# Shaping an antibody interface against a DUF1508 protein

The target was a DUF1508 domain-containing protein from Rhodospirillales.

Target sequence: MGVHDIMITEPHPCRRGFFRRIYARIQTSHTGDYWIWRQIDETGQPLTDAERSFESEDAALSDAVRSLNGQAVAI

Starting antibody Fv, numbered sequentially along each chain: VH: EVQLVQSGAEVKKPGASVKVSCKASGYNFAVYITHWVRQAPGQGLEWIGGIYALLGKIVYRRKFQGRVTMTADTSTSTVYMELSSLRSEDTAVYYCARLQSFRSGNVWGQGTLVTVSS VL: DVQVTQSPSSLSASVGDRVTITCRSSQSLLFDGRKNYLSWYLHKPGKAPQLLIYEASNRASGVPDRFSGSGSGTDFTLTISSLQPEDFATYYCMQDLEYPYTFGQGTKVEIK

The two are predicted to dock like this:
Amino acid sequence: MGVHDIMITEPHPCRRGFFRRIYARIQTSHTGDYWIWRQIDETGQPLTDAERSFESEDAALSDAVRSLNGQAVAI
Amino acid sequence: EVQLVQSGAEVKKPGASVKVSCKASGYNFAVYITHWVRQAPGQGLEWIGGIYALLGKIVYRRKFQGRVTMTADTSTSTVYMELSSLRSEDTAVYYCARLQSFRSGNVWGQGTLVTVSS
Amino acid sequence: DVQVTQSPSSLSASVGDRVTITCRSSQSLLFDGRKNYLSWYLHKPGKAPQLLIYEASNRASGVPDRFSGSGSGTDFTLTISSLQPEDFATYYCMQDLEYPYTFGQGTKVEIK
Repeated sequence: MGVHDIMITEPHPCRRGFFRRIYARIQTSHTGDYWIWRQIDETGQPLTDAERSFESEDAALSDAVRSLNGQAVAI
Repeated sequence: EVQLVQSGAEVKKPGASVKVSCKASGYNFAVYITHWVRQAPGQGLEWIGGIYALLGKIVYRRKFQGRVTMTADTSTSTVYMELSSLRSEDTAVYYCARLQSFRSGNVWGQGTLVTVSS
Repeated sequence: DVQVTQSPSSLSASVGDRVTITCRSSQSLLFDGRKNYLSWYLHKPGKAPQLLIYEASNRASGVPDRFSGSGSGTDFTLTISSLQPEDFATYYCMQDLEYPYTFGQGTKVEIK
């Protein structure tokens, strides 16, 4: 099990031409034969359920980064 | 075992280009931004730019825009910084770094001396 | 861009002295009313920079207790409570609130 702070990059809402730094905390877990990830809060409580399983921690982390940066305007 | 290992020192003539490599080990480098920082003799630290390899996002300091190119090769876990049209004032030690200061940690390469002289 | 300016540019001090270095930012580094994105680094010739303080006041792992950071918004201070011989170095503040990241010009601390 690992805890990672990943950066979400997006334009600064109040300053044109600037980028705002937002970090999301990710927990990775090895369950049986698979890795999963979920977003957690500052106290370690899950903010999301695990949606997909992966063959490695690297794959889970890569999916987390892509999902959260692709979901910066989540609907 | 988290580390960044850079390529060796280089001597270049004015007008040439230099490409410095920075190999990451012990972590998934593509999910973090790799930054480049330099220090010229007798000068302070200067941030050059950074690359977020997984997302393909790159930011350069305006001063270097047009002369610097950052790339990554995920198959070798290596980040590159190329600086073109070299001048004597580009003589410096160049560092790659992961600058996340909390939990994931701050990691620096050993530095690469680039000397630009006639 | 956010500029950070250090004071003094250099100082000489004796072992055991209390040393104070200041850093002033051109814009507030306080994000969301919670965290100040200001770091302090130590740099010795021939070595990579070493993180001392992050988020204005948090000591990095392995950094001795004599190093402390304080301040909020635009004004920040690094304090070395009792200067040791190994503290001879140049110190930099850096803002990491937004790109481009910017360093102060540095403060060279020389041991008398």

All structures here were predicted by computer, and every outcome came from scoring their interfaces rather than from measurement.

## The VH loops at the target helix

The first variant changed L to T at position 55 of VH, in CDR-H2, where leucine lay against target V65 and N69. It was inferior to the starting design by the score. No reliable binding pose emerged; the shorter, more polar threonine may have covered that helical surface poorly.

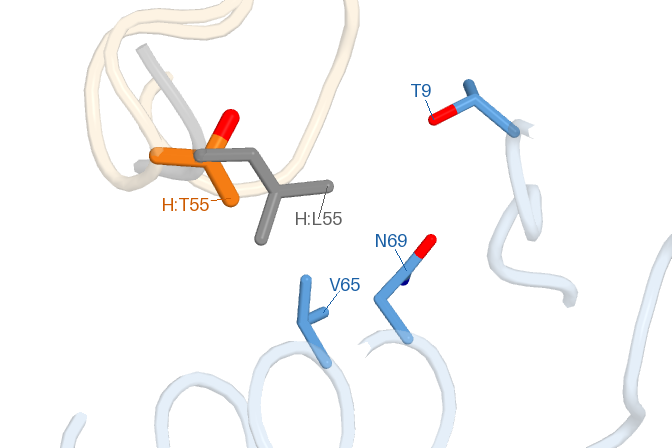
VH L55T overlaid on the earlier pose near target T9, V65 and N69, with the old side chain gray, the new one orange and target residues blue. Each close-up shows one of several predicted models, with close polar atoms joined by dashes; the text follows the consensus of the predictions, so the two can differ.

Next came N to H at position 28 of VH, a CDR-H1 site resting on target D58. This variant was superior by the score and became the template, the design on which further mutations were made. Histidine hydrogen-bonded to target S62 and the D58 backbone while touching L61, suggesting that its ring usefully combined polar bonding with packing. Farther away, VL D96 gained a salt bridge to target R21.

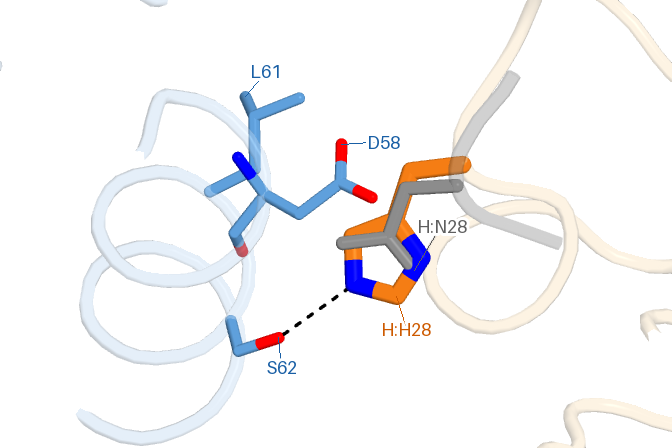
VH N28H with target D58, L61 and S62.

## Along the target strands

One variant paired K to R at VH position 57 (CDR-H2) with F to L at VL position 31 (CDR-L1). The lysine had touched target T9, F18 and F19, and the phenylalanine target I22. The score was about level, so the template stayed. Arginine bonded to target N69 and the A72 backbone while leucine only grazed the surface, apparently an even trade.

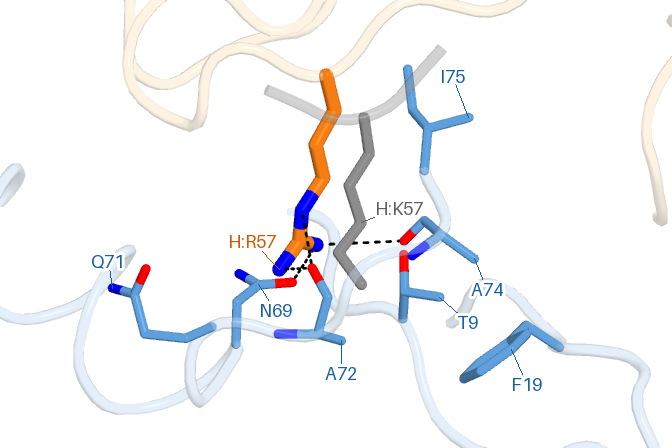
VH K57R with target T9, F19, N69, A72 and I75.

In the CDR3 loops, Q to V at VH position 100 accompanied D to E at VL position 96. Glutamine had bonded to the target D5 backbone and touched Y23; aspartate had formed a salt bridge with target R21. The pair proved comparable by the score and was not kept. Neither replacement engaged the target firmly, so those polar contacts may have been dispensable.

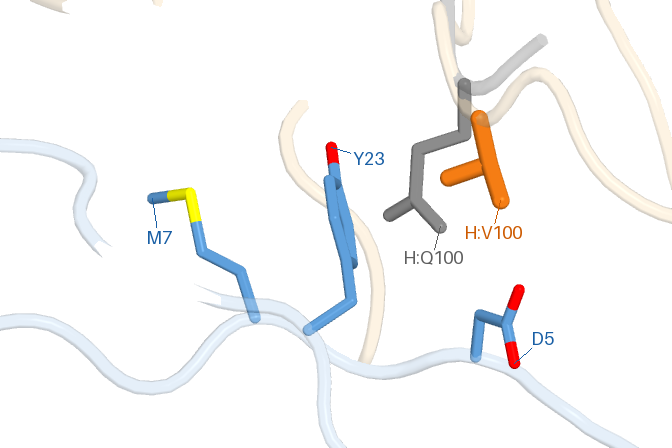
VH Q100V with target D5, M7 and Y23.

## CDR-H2 and the surrounding loops

Y to W at VH position 52 was then combined with F to L at VL position 31. Tyrosine had contacted target M7, T9 and V65 and bonded to the M7 backbone; phenylalanine had touched target I22. Superior by the score, this pair became the template. The pose shifted, with tryptophan against target M7, V65 and I75, and VH I33 and K57 also reaching I75. Leucine made only glancing contact. Broader hydrophobic packing plausibly helped, though neither mutation was tested alone.

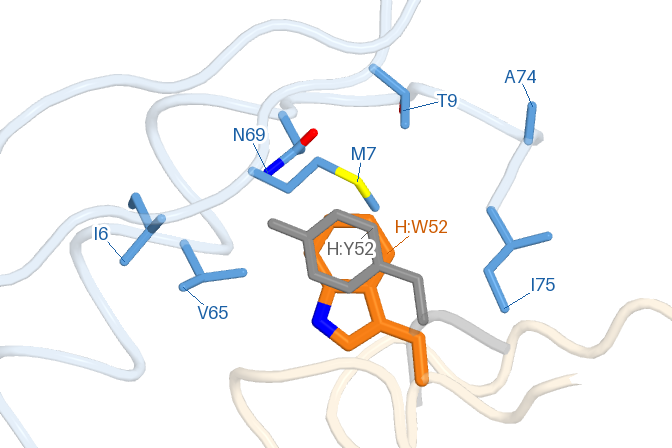
VH Y52W with target M7, V65 and I75.

Two VH mutations followed: Y to R at position 32, which had skimmed target H4 and D5, and L to Y at position 54, which had nestled against target S62, V65 and R66. The result was far inferior by the score. The antibody adopted a different pose, with arginine salt-bridged to target D49 and the new tyrosine on target L47, probably a poor substitute for the helix.

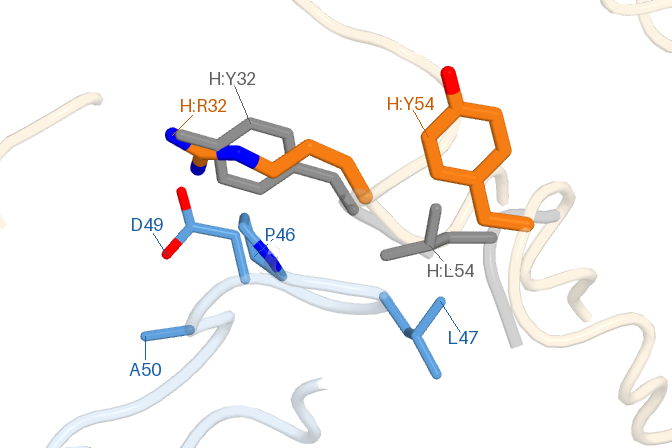
VH L54Y and Y32R near target L47 and D49, with the old binder overlaid on the new pose.

A single mutation, L to W at VH position 54, replaced the same helix-facing leucine. By the score it was greatly inferior. The complex could not be modelled reliably, perhaps because tryptophan was too bulky to sit among target S62, V65 and R66.

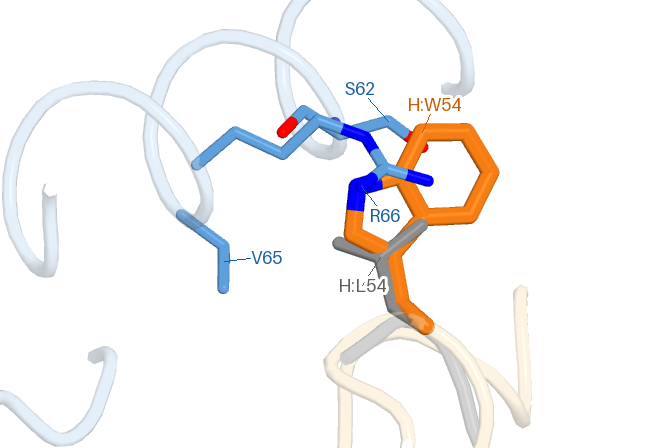
VH L54W overlaid on the earlier pose near target S62, V65 and R66.

In VL, L to F at position 31 came with E to D at position 98 (CDR-L3). Leucine had brushed target R20, R21 and I22, while glutamate had paired with target R15. The score hardly moved, and the template stood. Phenylalanine met target H12, R15, F18 and R20; the shorter acid touched F18 but lost the salt bridge. Gain and loss may have cancelled.

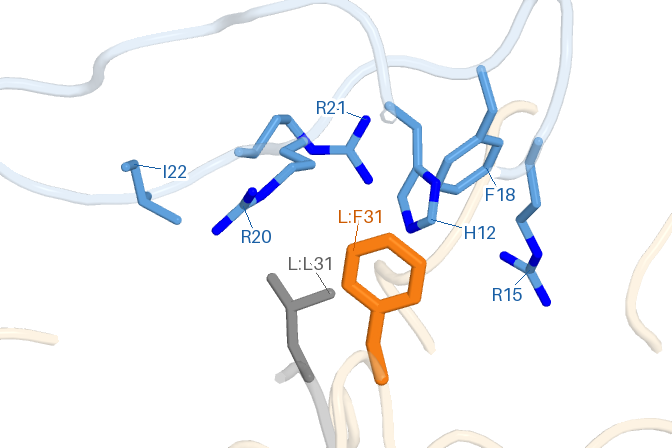
VL L31F with target H12, R15, F18 and R20.

Back in VH, W to L at position 52 joined K to R at position 57. Tryptophan had covered target M7, V65 and I75, and lysine target V73 and I75. This variant was much inferior by the score. Neither new residue held a firm contact, and VH I33, VH V59 and VL Y99 all lost target I75, suggesting that the hydrophobic cluster had come apart.

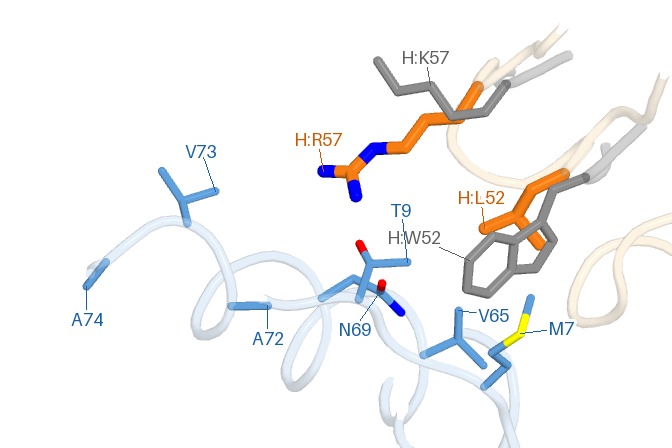
VH W52L and K57R with target M7, T9, V65, N69 and V73.

Another VH pair, W to Y at position 52 and L to Y at position 54, replaced two residues that shared target V65. The score placed it as inferior. VH Y52 recovered its bond to the target M7 backbone and VH Y54 lay along the helix, but VH H28 lost its bonds to target S62 and the D58 backbone, bonding to the D58 side chain instead. The added ring may have crowded it.

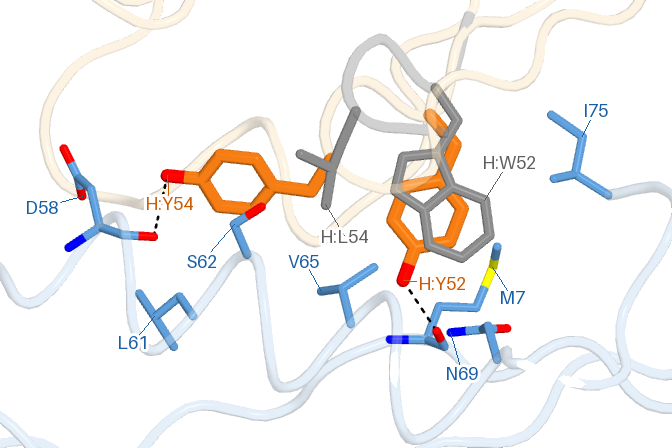
VH W52Y and L54Y with target M7, D58, S62 and V65.

L to G at VH position 54 was tried with R to Y at VH position 103 (CDR-H3). Leucine had packed against the target helix; arginine had bonded through its backbone to target D5 while sitting near the similarly charged target R25. The combination was far inferior by the score. No dependable pose was available to explain why, although glycine leaves no side chain for packing.

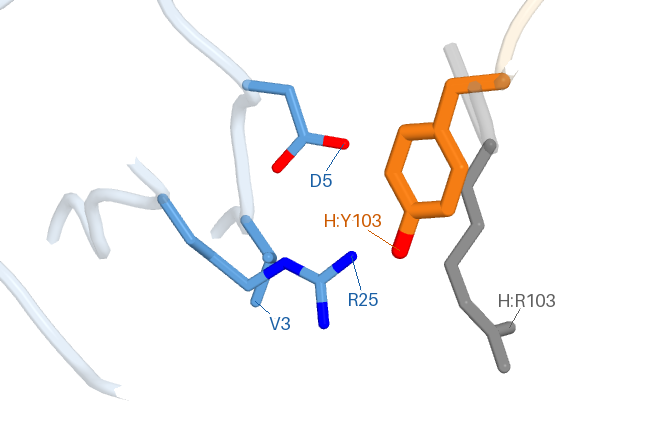
VH R103Y with target V3, D5 and R25.

Then came Y to V at VH position 32, lightly touching target H4 and D5, and W to L at VH position 52, on target M7, V65 and I75. Markedly inferior by the score, this variant also lacked a trustworthy pose. Both variants with VH L52 had fared badly, hinting at a need for an aromatic ring, though each carried a second mutation.

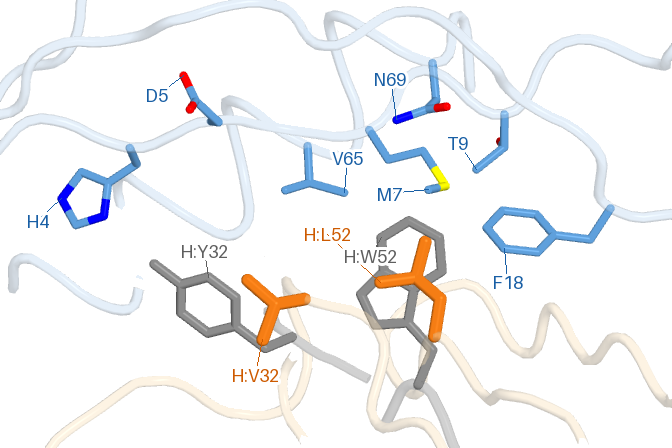
VH W52L and Y32V with target H4, D5, M7 and V65.

L to D at VH position 54 and K to N at VH position 57 replaced the leucine on the helix and the lysine on target V73 and I75. The pair scored as far inferior. Aspartate formed a hydrogen bond to target S62 and a salt bridge to R66, while asparagine scarcely reached target V73. Burying a charge is costly, and the polar bonds probably did not repay the lost packing.

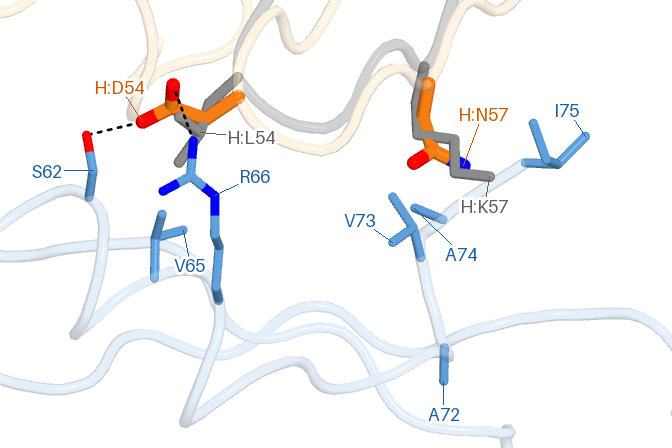
VH L54D and K57N with target S62, R66, V73 and I75.

## CDR-H3 and CDR-L1

F to I at VH position 102 was paired with R to G at VL position 34. Phenylalanine had rested on target D5 and Y23; arginine had no consistent partner in the template. This variant was far superior by the score, and both mutations were carried forward. Isoleucine kept the same partners, the VH S101 backbone bonded to target Y23, VL D32 bonded to target H12, and VL L31 reached target F18. A smaller side chain, a more flexible glycine, or both may have let the loops settle closer.

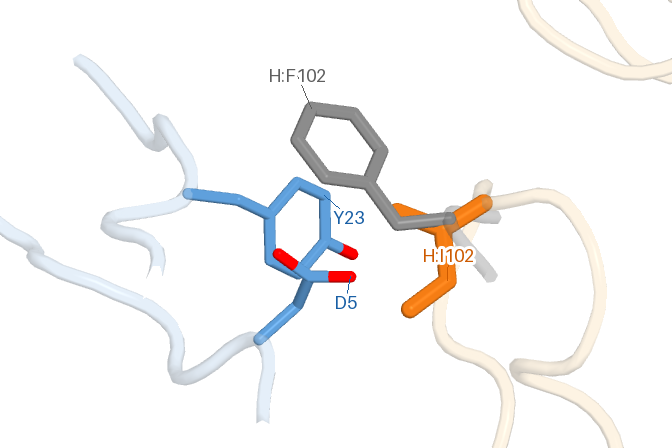
VH F102I with target D5 and Y23.

I to G at VH position 102 then removed the side chain lying on target D5 and Y23. The score judged it greatly inferior. Glycine only grazed target D5, and CDR-L1 lost contacts with target H12 and F18, so a hydrophobic side chain here probably steadied the wider interface.

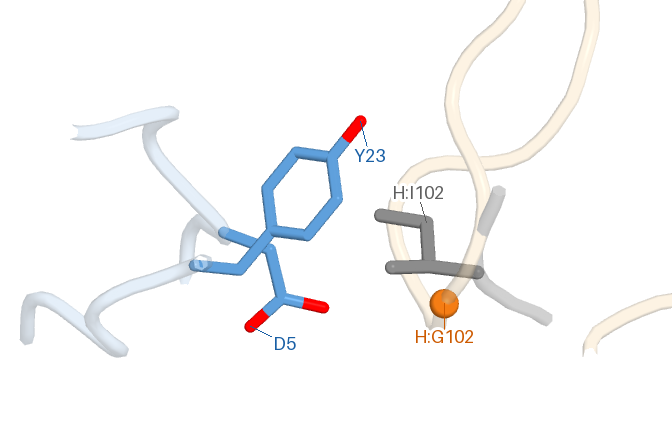
VH I102G with target D5 and Y23.

## The edges of the interface

I to Y at VH position 51, marginally touching target I75, came with K to S at VL position 35, which had no stable contact. By the score, the variant was much inferior. Those sites' own contacts were unchanged and did not explain the drop. The effect may have been indirect, since VH K57 lost target V73 and VH S101 lost its bond to target Y23.

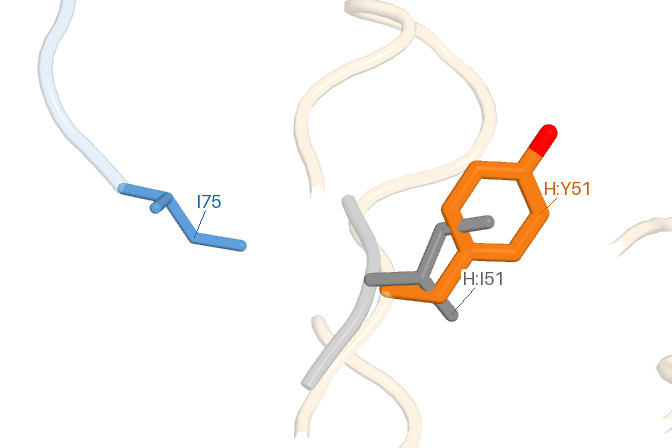
VH I51Y with target I75.

H to N at VH position 28 was combined with Y to W at VL position 99. Histidine had bonded to target D58 and S62, and tyrosine had lain against target R21 and I75. The outcome was far inferior by the score. Asparagine bonded only to target D58, the new tryptophan merely brushed target R21, and VH I33 and W52 lost target I75. Either mutation could have contributed.

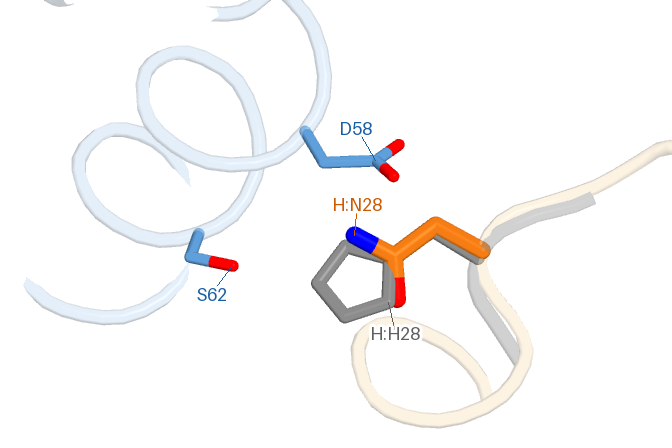
VH H28N with target D58 and S62.

## The whole interface

The best design carried VH N28H, Y52W and F102I with VL F31L and R34G. It was far superior to the start by the score, and its interface was confidently predicted.

Final sequence: VH: EVQLVQSGAEVKKPGASVKVSCKASGYHFAVYITHWVRQAPGQGLEWIGGIWALLGKIVYRRKFQGRVTMTADTSTSTVYMELSSLRSEDTAVYYCARLQSIRSGNVWGQGTLVTVSS VL: DVQVTQSPSSLSASVGDRVTITCRSSQSLLLDGGKNYLSWYLHKPGKAPQLLIYEASNRASGVPDRFSGSGSGTDFTLTISSLQPEDFATYYCMQDLEYPYTFGQGTKVEIK

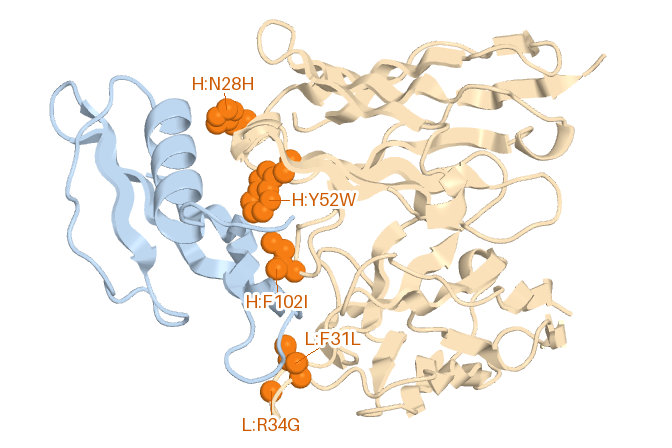
The final complex, with the target pale blue, the binder pale orange and side chains differing from the start as orange spheres.

The predictions favored hydrophobic cover over target M7, V65 and I75: an aromatic at VH position 52, tryptophan in the best design, beside leucines at VH positions 54 and 55. They also favored histidine at VH position 28, bonding to target D58 and S62, and a hydrophobic side chain such as isoleucine at VH position 102, against target Y23. That isoleucine arrived with VL G34, so their contributions remained unseparated. VL position 31 appeared tolerant of either leucine or phenylalanine.

The predictions disfavored threonine at VH position 55, glycine at VH position 102, and variants that loosened the cluster around target I75. Every variant replacing VH L54, whether with a ring, a glycine or an acid, was inferior, even when it gained a salt bridge.